Interviewer: The target is a PqqD family protein from Sphingomonadales: MSAIEKCTSAFIETDVDDEVVIVGLDDGKFFSLKGTGQTIWKLIDGKRDRAAILDRLEDEFDAPRETLARDLDVFLGEIASAGFIQQFTA

The starting nanobody is: DVQLVESGGGLVQPGGSLRLSCVASGFTFSDHDMGWVRQAPGKGLEWVSEISKGGSISYADSVKGRFAISRDNAKNTLYLQMNRLKPEDTAVYYCARGEGEFLEMWYAGQGTQVTVSS

Predicted starting complex, target first:
């Protein structure tokens, strides 16, 4: 799988206290991210694929790999459906 | 298609009451923590209240004793009863859906306006 990249033209990102808020420019709906969700978002840098992100999550969080993988797929699915990321398929 | 549709906002005098509703669709409502977040004019988002999928409830200090969150899983609906409203409660109130305990990702609807003014 290819590296995952933010579609920065699709959203506005801002810090609100202890969280990141991502607002879609088309519809104004938003996500509020803390903890693991904030960590995943920071790891999306155009250089990491899904596996690289998951490896980093395992290093940082004391949870089963299968739980982290499921949460990562939920995150990526939700954010991709909003149009805020894309990835290159090998 | 995930949707959160807030309603029940409006103009009310100080000391008054409003009940906000949020009808959810496109997901299994009972599997998610739910909450209310508000944004006053020109301010950042402020967390108001949360009710977990297990029924645990928490409130911001500024609303404790005045607001009551509840959920009806059979109707896929989240509620916020707001009593003894103050001008400082004026804001857009957003219904928010939480994703998993480790993910800490909240998806929010378009909001409903509450205006408290004499």
């Amino acid at each position: 799988m290819s590296a995952i990249e933010k579609c920065t033209s699709a959203f506005i990102e801002t810090d609100v206290d202890d969280e990141v808020v991502i607002v879609g420019l088309d519809d104004g709906k938003f996500f509020s991210l803390k903890g693991t969700g904030q960590t995943i978002w920071k790891l999306i840098d155009g250089k990491r694929d899904r596996a690289a992100i998951l490896d980093r999550l395992e290093d940082e969080f004391d949870a089963p790999r299968e739980t982290l993988a499921r949460d990562l797929d939920v995150f990526l699915g939700e954010i991709a459906s909003a149009g805020f990321i894309q990835q290159f398929t090998a | 298609d995930v949707q959160l549709v807030e309603s029940g906002g409006g103009l009310v005098q100080p000391g008054g009451s409003l009940r906000l509703s949020c009808v959810a669709s496109g997901f299994t409502f009972s599997d998610h923590d739910m909450g209310w977040v508000r944004q006053a004019p020109g301010k950042g988002l402020e967390w108001v209240s949360e009710i977990s999928k297990g029924g645990s409830i928490s409130y911001a200090d500024s609303v404790k004793g005045r607001f009551a969150i509840s959920r009806d899983n059979a109707k896929n609906t989240l509620y916020l009863q707001m009593n003894r409203l103050k001008p400082e409660d004026t804001a857009v109130y957003y219904c928010a859906r939480g994703e998993g305990e480790f993910l800490e990702m909240w998806y929010a609807g378009q909001g409903t306006q509450v205006t408290v003014s004499s």

Where do they meet?

Designer: With both chains numbered sequentially, the nanobody's Glu104, Trp106 and Ala108 pair backbone to backbone with the target's Lys34, Ser32 and Phe30. Its Leu103 and Met105 lie against a largely hydrophobic surface between that strand and a helix bearing the target's acidic Asp71 and Glu78. All structures and outcomes here are computed predictions, untested by experiment.

Interviewer: What does Tyr107Phe do for the nanobody?

Designer: It is expected to enhance affinity and becomes the reference, the design that subsequent variants build on and are compared with. Either ring rests against the target's Lys29 and Phe31, so the contacts don't explain the gain.

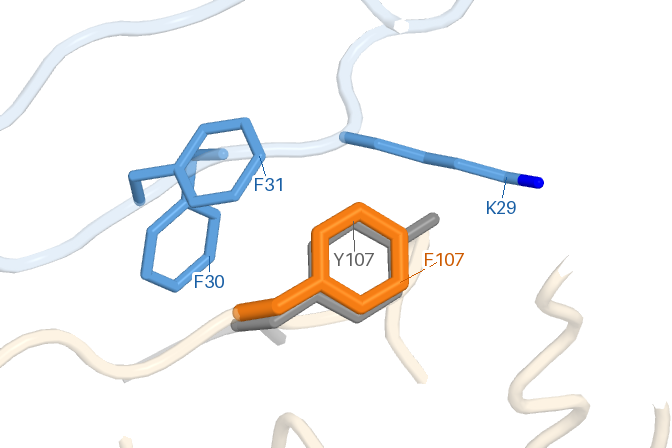
Tyr107Phe beside target Lys29, Phe30 and Phe31, with the old side chain gray, the new orange and target residues blue. Only one of the repeated predictions is pictured each time, with dashes for its possible hydrogen bonds; the text goes by what most predictions agree on, which may be fewer bonds.

Interviewer: And Ser58Thr with Phe102Glu?

Designer: This variant is a better predicted binder, and both mutations stay. Position 58, in CDR2, makes no lasting target contact either way. Glu102 keeps the backbone hydrogen bonds to target Thr36 and Asp71 but loses the ring's packing against Ala63 and Thr67. The ring seems dispensable, though neither mutation can be credited alone.

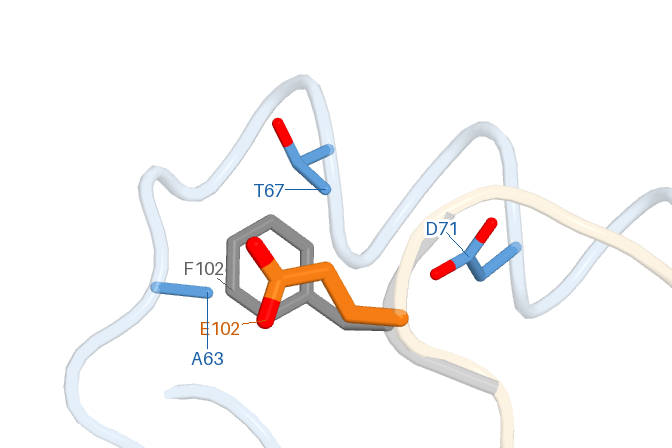
Phe102Glu near target Ala63, Thr67 and Asp71.

Interviewer: What about Leu103Gln with Met105Ser?

Designer: They are expected to reduce affinity sharply. In the reference, Leu103 touches target residues including Val74 and Phe75, while Met105 nestles among Phe31, Leu33, Phe75 and Ile79. The variant cannot be placed reliably, plausibly because polar side chains suit this greasy surface poorly.

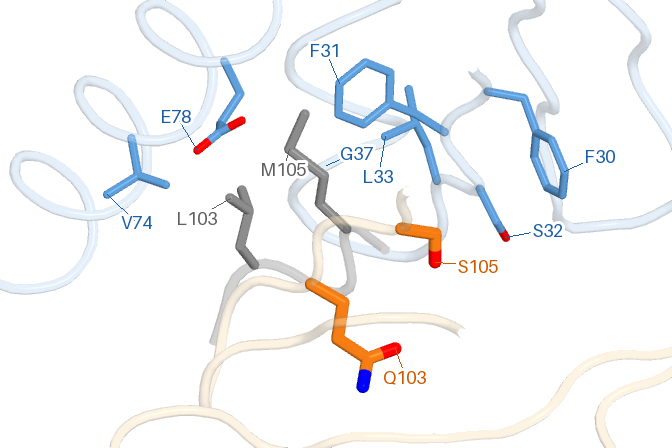
Leu103Gln and Met105Ser overlaid on the reference pose, near target Phe31, Leu33 and Val74.

Interviewer: How does Glu99Lys fare?

Designer: It is a much poorer predicted binder. Lysine replaces a like-charge encounter with target Glu78 by a salt bridge and also reaches Val74. However, the nanobody's Glu101 loses its contacts with target Thr67, Arg70 and Asp71, including its own salt bridge, which may outweigh the local gain.

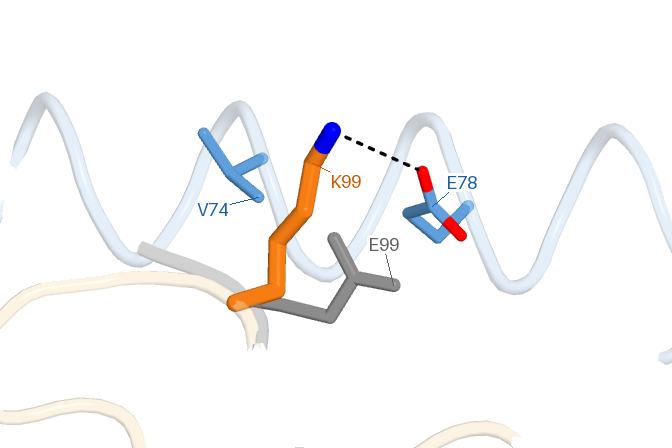
Glu99Lys beside target Val74 and Glu78.

Interviewer: And Glu104Asp with Trp106Ala?

Designer: The pair is predicted to be very harmful. The original residues form backbone bonds with target Lys34 and Ser32, and the variant has no dependable pose. Shorter side chains might support that pairing less well, but their effects cannot be separated.

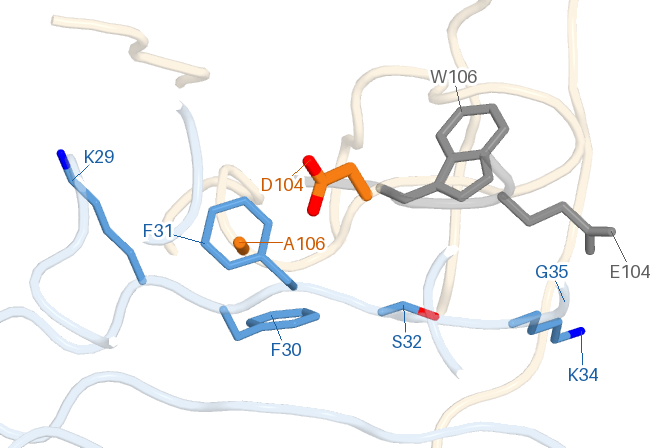
Glu104Asp and Trp106Ala overlaid on the reference pose, along target Lys29 to Ser32, Lys34 and Gly35.

Interviewer: What comes of Glu101Pro with Met105Leu?

Designer: Predicted affinity falls steeply. Glu101 forms a salt bridge with target Arg70, and Met105 occupies the patch around target Phe75. Proline removes the charge and constrains the backbone, while leucine is branched where methionine is flexible. Either could be why no convincing pose emerges.

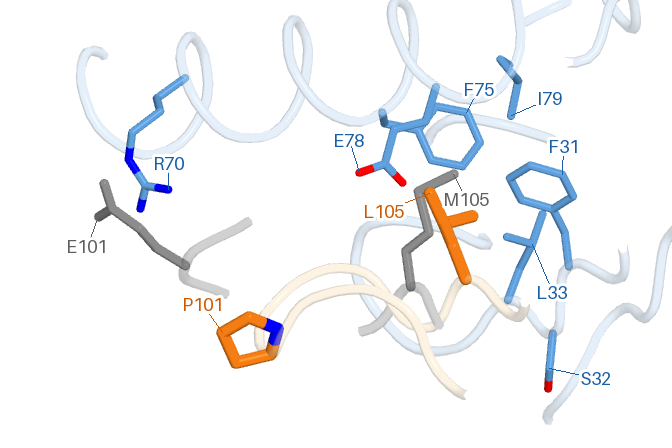
Glu101Pro and Met105Leu with target Phe31, Arg70, Phe75 and Ile79.

Interviewer: What about Glu99Met with Glu104Asn?

Designer: Together they are predicted to be helpful and give the new reference. Met99 still touches target Glu78, without the charge repulsion, and adds Phe31. Asn104 preserves the backbone bond and packing with target Lys34. Relief of repulsion is a plausible reason, although neither mutation is tested alone.

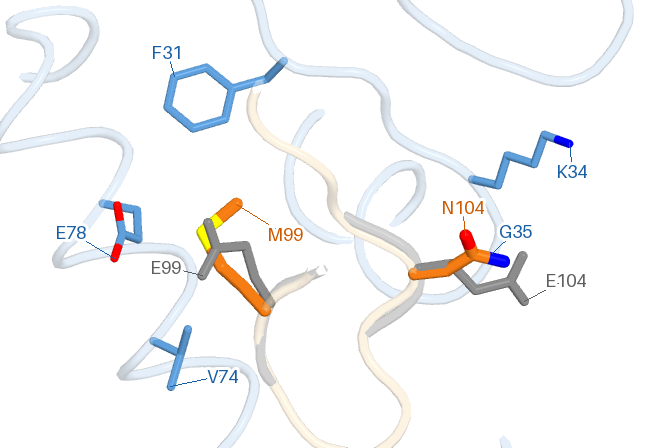
Glu99Met and Glu104Asn with target Phe31, Lys34 and Glu78.

Interviewer: And Phe107Tyr, restoring the starting residue?

Designer: It yields a better predicted binder and is carried forward. The ring again lies against target Lys29 and Phe31, so the contacts don't account for the reversal. The preference may depend on the intervening mutations.

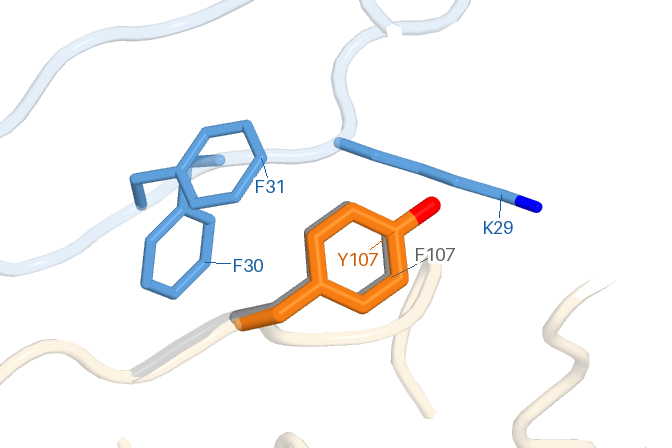
Phe107Tyr beside target Lys29, Phe30 and Phe31.

Interviewer: How does Trp106His compare?

Designer: It is expected to reduce affinity, so tryptophan stays. The backbone bond to target Ser32 survives, and the nanobody's Glu101 even loses a like-charge approach to target Asp71. These contacts leave the decline unexplained.

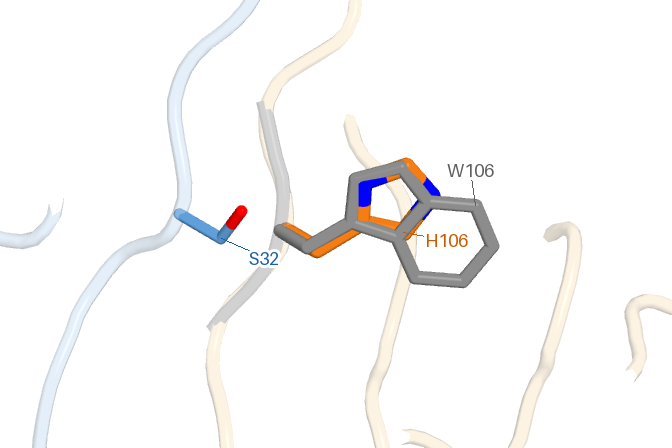
Trp106His next to target Ser32.

Interviewer: What does Leu103His do?

Designer: It is predicted to be very harmful. Leucine fits against target Thr36, Asp71, Val74 and Phe75, with backbone bonds to Gly37 and Asp71. Histidine leaves the pose uncertain, suggesting that a rigid, polar ring suits this spot poorly.

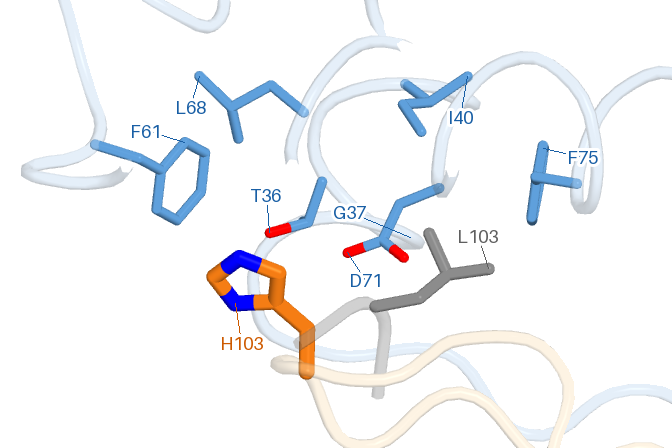
Leu103His among target Thr36, Gly37, Ile40, Asp71 and Phe75.

Interviewer: And Asn104Gly?

Designer: That variant is a far poorer predicted binder. Glycine retains the backbone bond to target Lys34 but no longer packs against it. Added backbone flexibility may also make the pairing more costly.

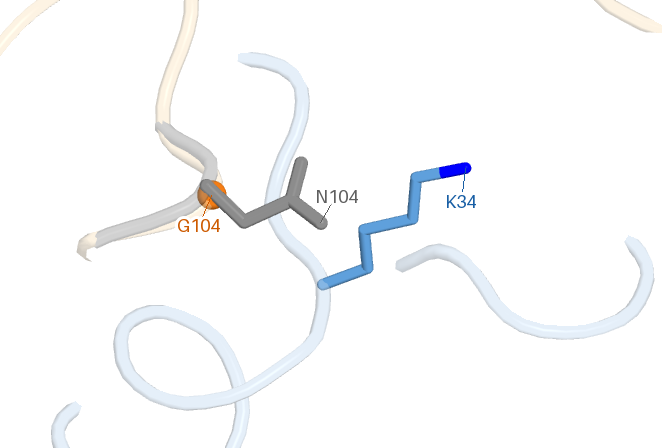
Asn104Gly next to target Lys34.

Interviewer: What about Glu102Asp with Asn104His?

Designer: They are expected to reduce affinity greatly. Glu102 touches target Thr67 in this reference, whereas the shorter Asp102 loses that contact and brings its charge near target Asp71. His104 keeps the contacts with target Lys34. Repulsion could contribute, but Glu101 sheds a similar clash, and histidine may share the blame.

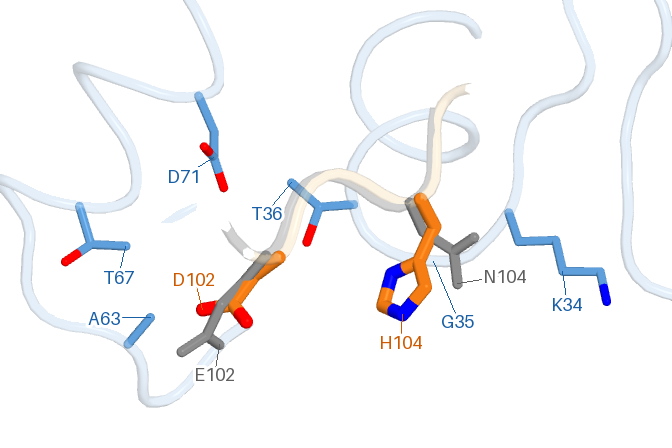
Glu102Asp and Asn104His with target Lys34, Thr36, Thr67 and Asp71.

Interviewer: How does Met99Asn turn out?

Designer: It is predicted to be strongly harmful. Asparagine stays against target Glu78 but trades Phe31 for Val74, and the nanobody's Glu101 loses touch with target Thr67. Neutrality alone seems insufficient, so methionine's length and hydrophobicity probably matter.

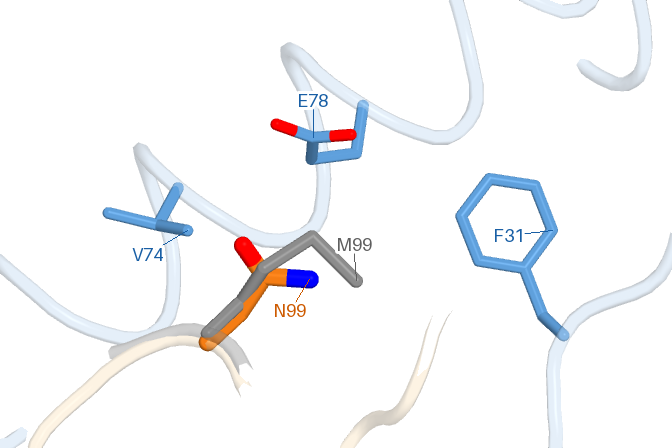
Met99Asn with target Phe31, Val74 and Glu78.

Interviewer: And Glu101Asp with Glu102Asp?

Designer: The result is a poorer predicted binder. The backbone bonds persist, but both residues lose target Thr67, and position 101 loses its salt bridge to target Arg70. Aspartate has the same charge but apparently too little reach.

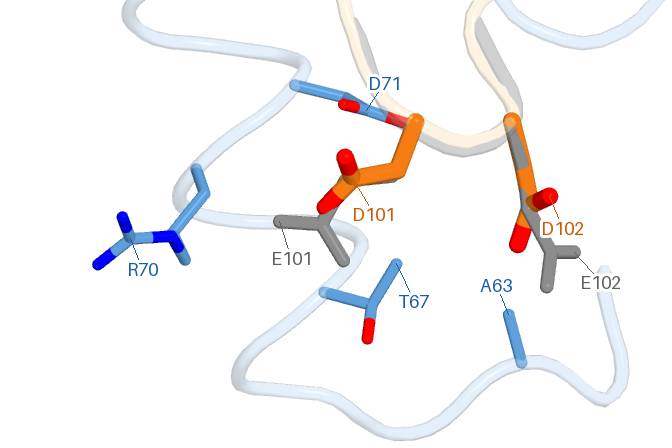
Glu101Asp and Glu102Asp near target Thr67, Arg70 and Asp71.

Interviewer: What about Glu101Ile with Glu102Leu?

Designer: A large drop in affinity is expected. Leu102 retains glutamate's contacts, while Ile101 keeps only its backbone bond to target Asp71, giving up Thr67 and Arg70. That again suggests the salt bridge matters, though position 101 is never changed alone.

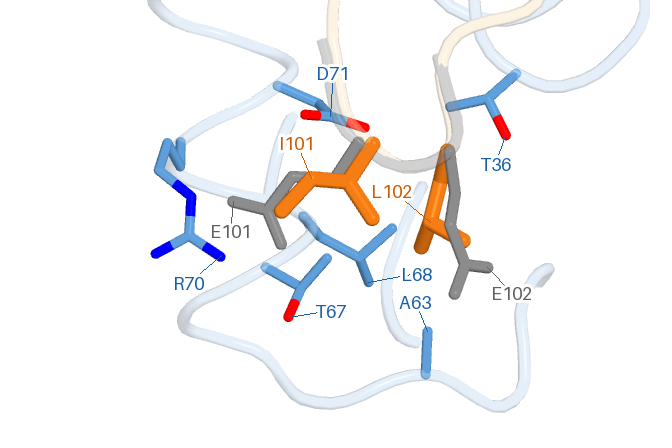
Glu101Ile and Glu102Leu near target Thr36, Thr67, Arg70 and Asp71.

Interviewer: What happens with Trp106Thr?

Designer: It makes a much poorer predicted binder. Tryptophan's only steady contact is its backbone bond to target Ser32, yet threonine leaves no trustworthy pose. The large ring may help shape the nanobody itself, which the interface contacts cannot show.

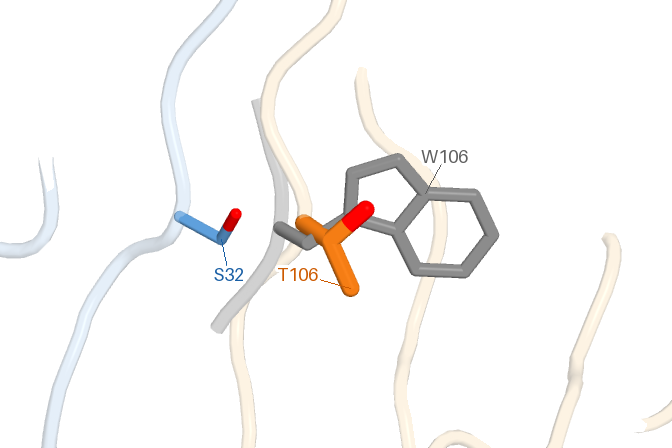
Trp106Thr next to target Ser32.

Interviewer: And Gly100Ile with Asn104Asp?

Designer: They are predicted to be very harmful. Gly100 only grazes target Asp71 and Val74, Asn104 pairs with target Lys34, and the variant's placement is unresolved. Isoleucine might crowd a turn that needs glycine, or aspartate might be unsuitable at 104.

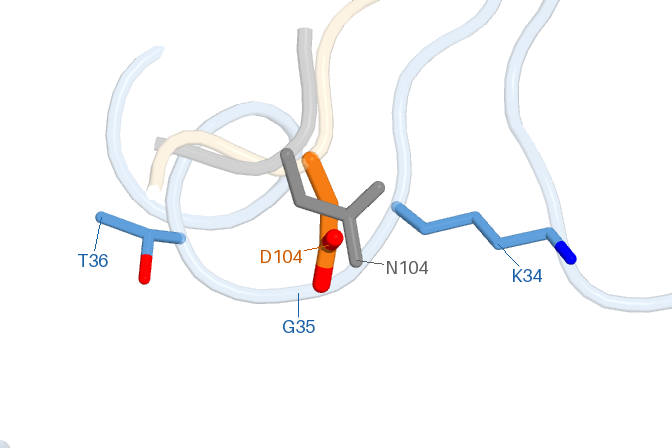
Asn104Asp beside target Lys34, Gly35 and Thr36.

Interviewer: Which design is best overall?

Designer: The one carrying Ser58Thr, Glu99Met, Phe102Glu and Glu104Asn, with Tyr107 restored. It is a far better predicted binder than the start, with a confidently modelled interface: DVQLVESGGGLVQPGGSLRLSCVASGFTFSDHDMGWVRQAPGKGLEWVSEISKGGSITYADSVKGRFAISRDNAKNTLYLQMNRLKPEDTAVYYCARGMGEELNMWYAGQGTQVTVSS

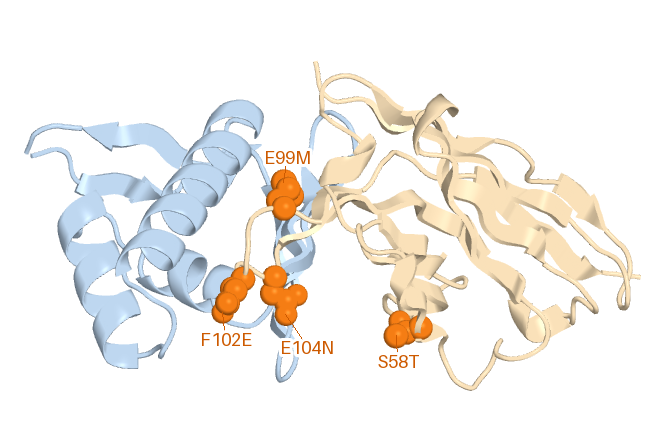
The final complex, with the target pale blue, the nanobody pale orange and side chains that differ from the start as orange spheres.

Interviewer: So what does this target want from a binder?

Designer: The predictions favor backbone pairing from binder positions 104, 106 and 108 along the target's strand, with hydrophobic Leu103 and Met105 meeting the surface around target Phe75. The nanobody's Val37, Leu45 and Tyr94 cover target Phe30, and its Arg97 forms a salt bridge with target Glu78, though none of these four is varied.

They also favor a long, nonpolar side chain at 99, a glutamate at 101 that reaches target Arg70, glutamate at 102, asparagine at 104, tryptophan at 106 and an aromatic ring at 107, tyrosine in this setting. They weigh against polar replacements in the hydrophobic patch, glycine at 104, smaller residues at 106, and gaining a salt bridge at the expense of a neighbor's contacts.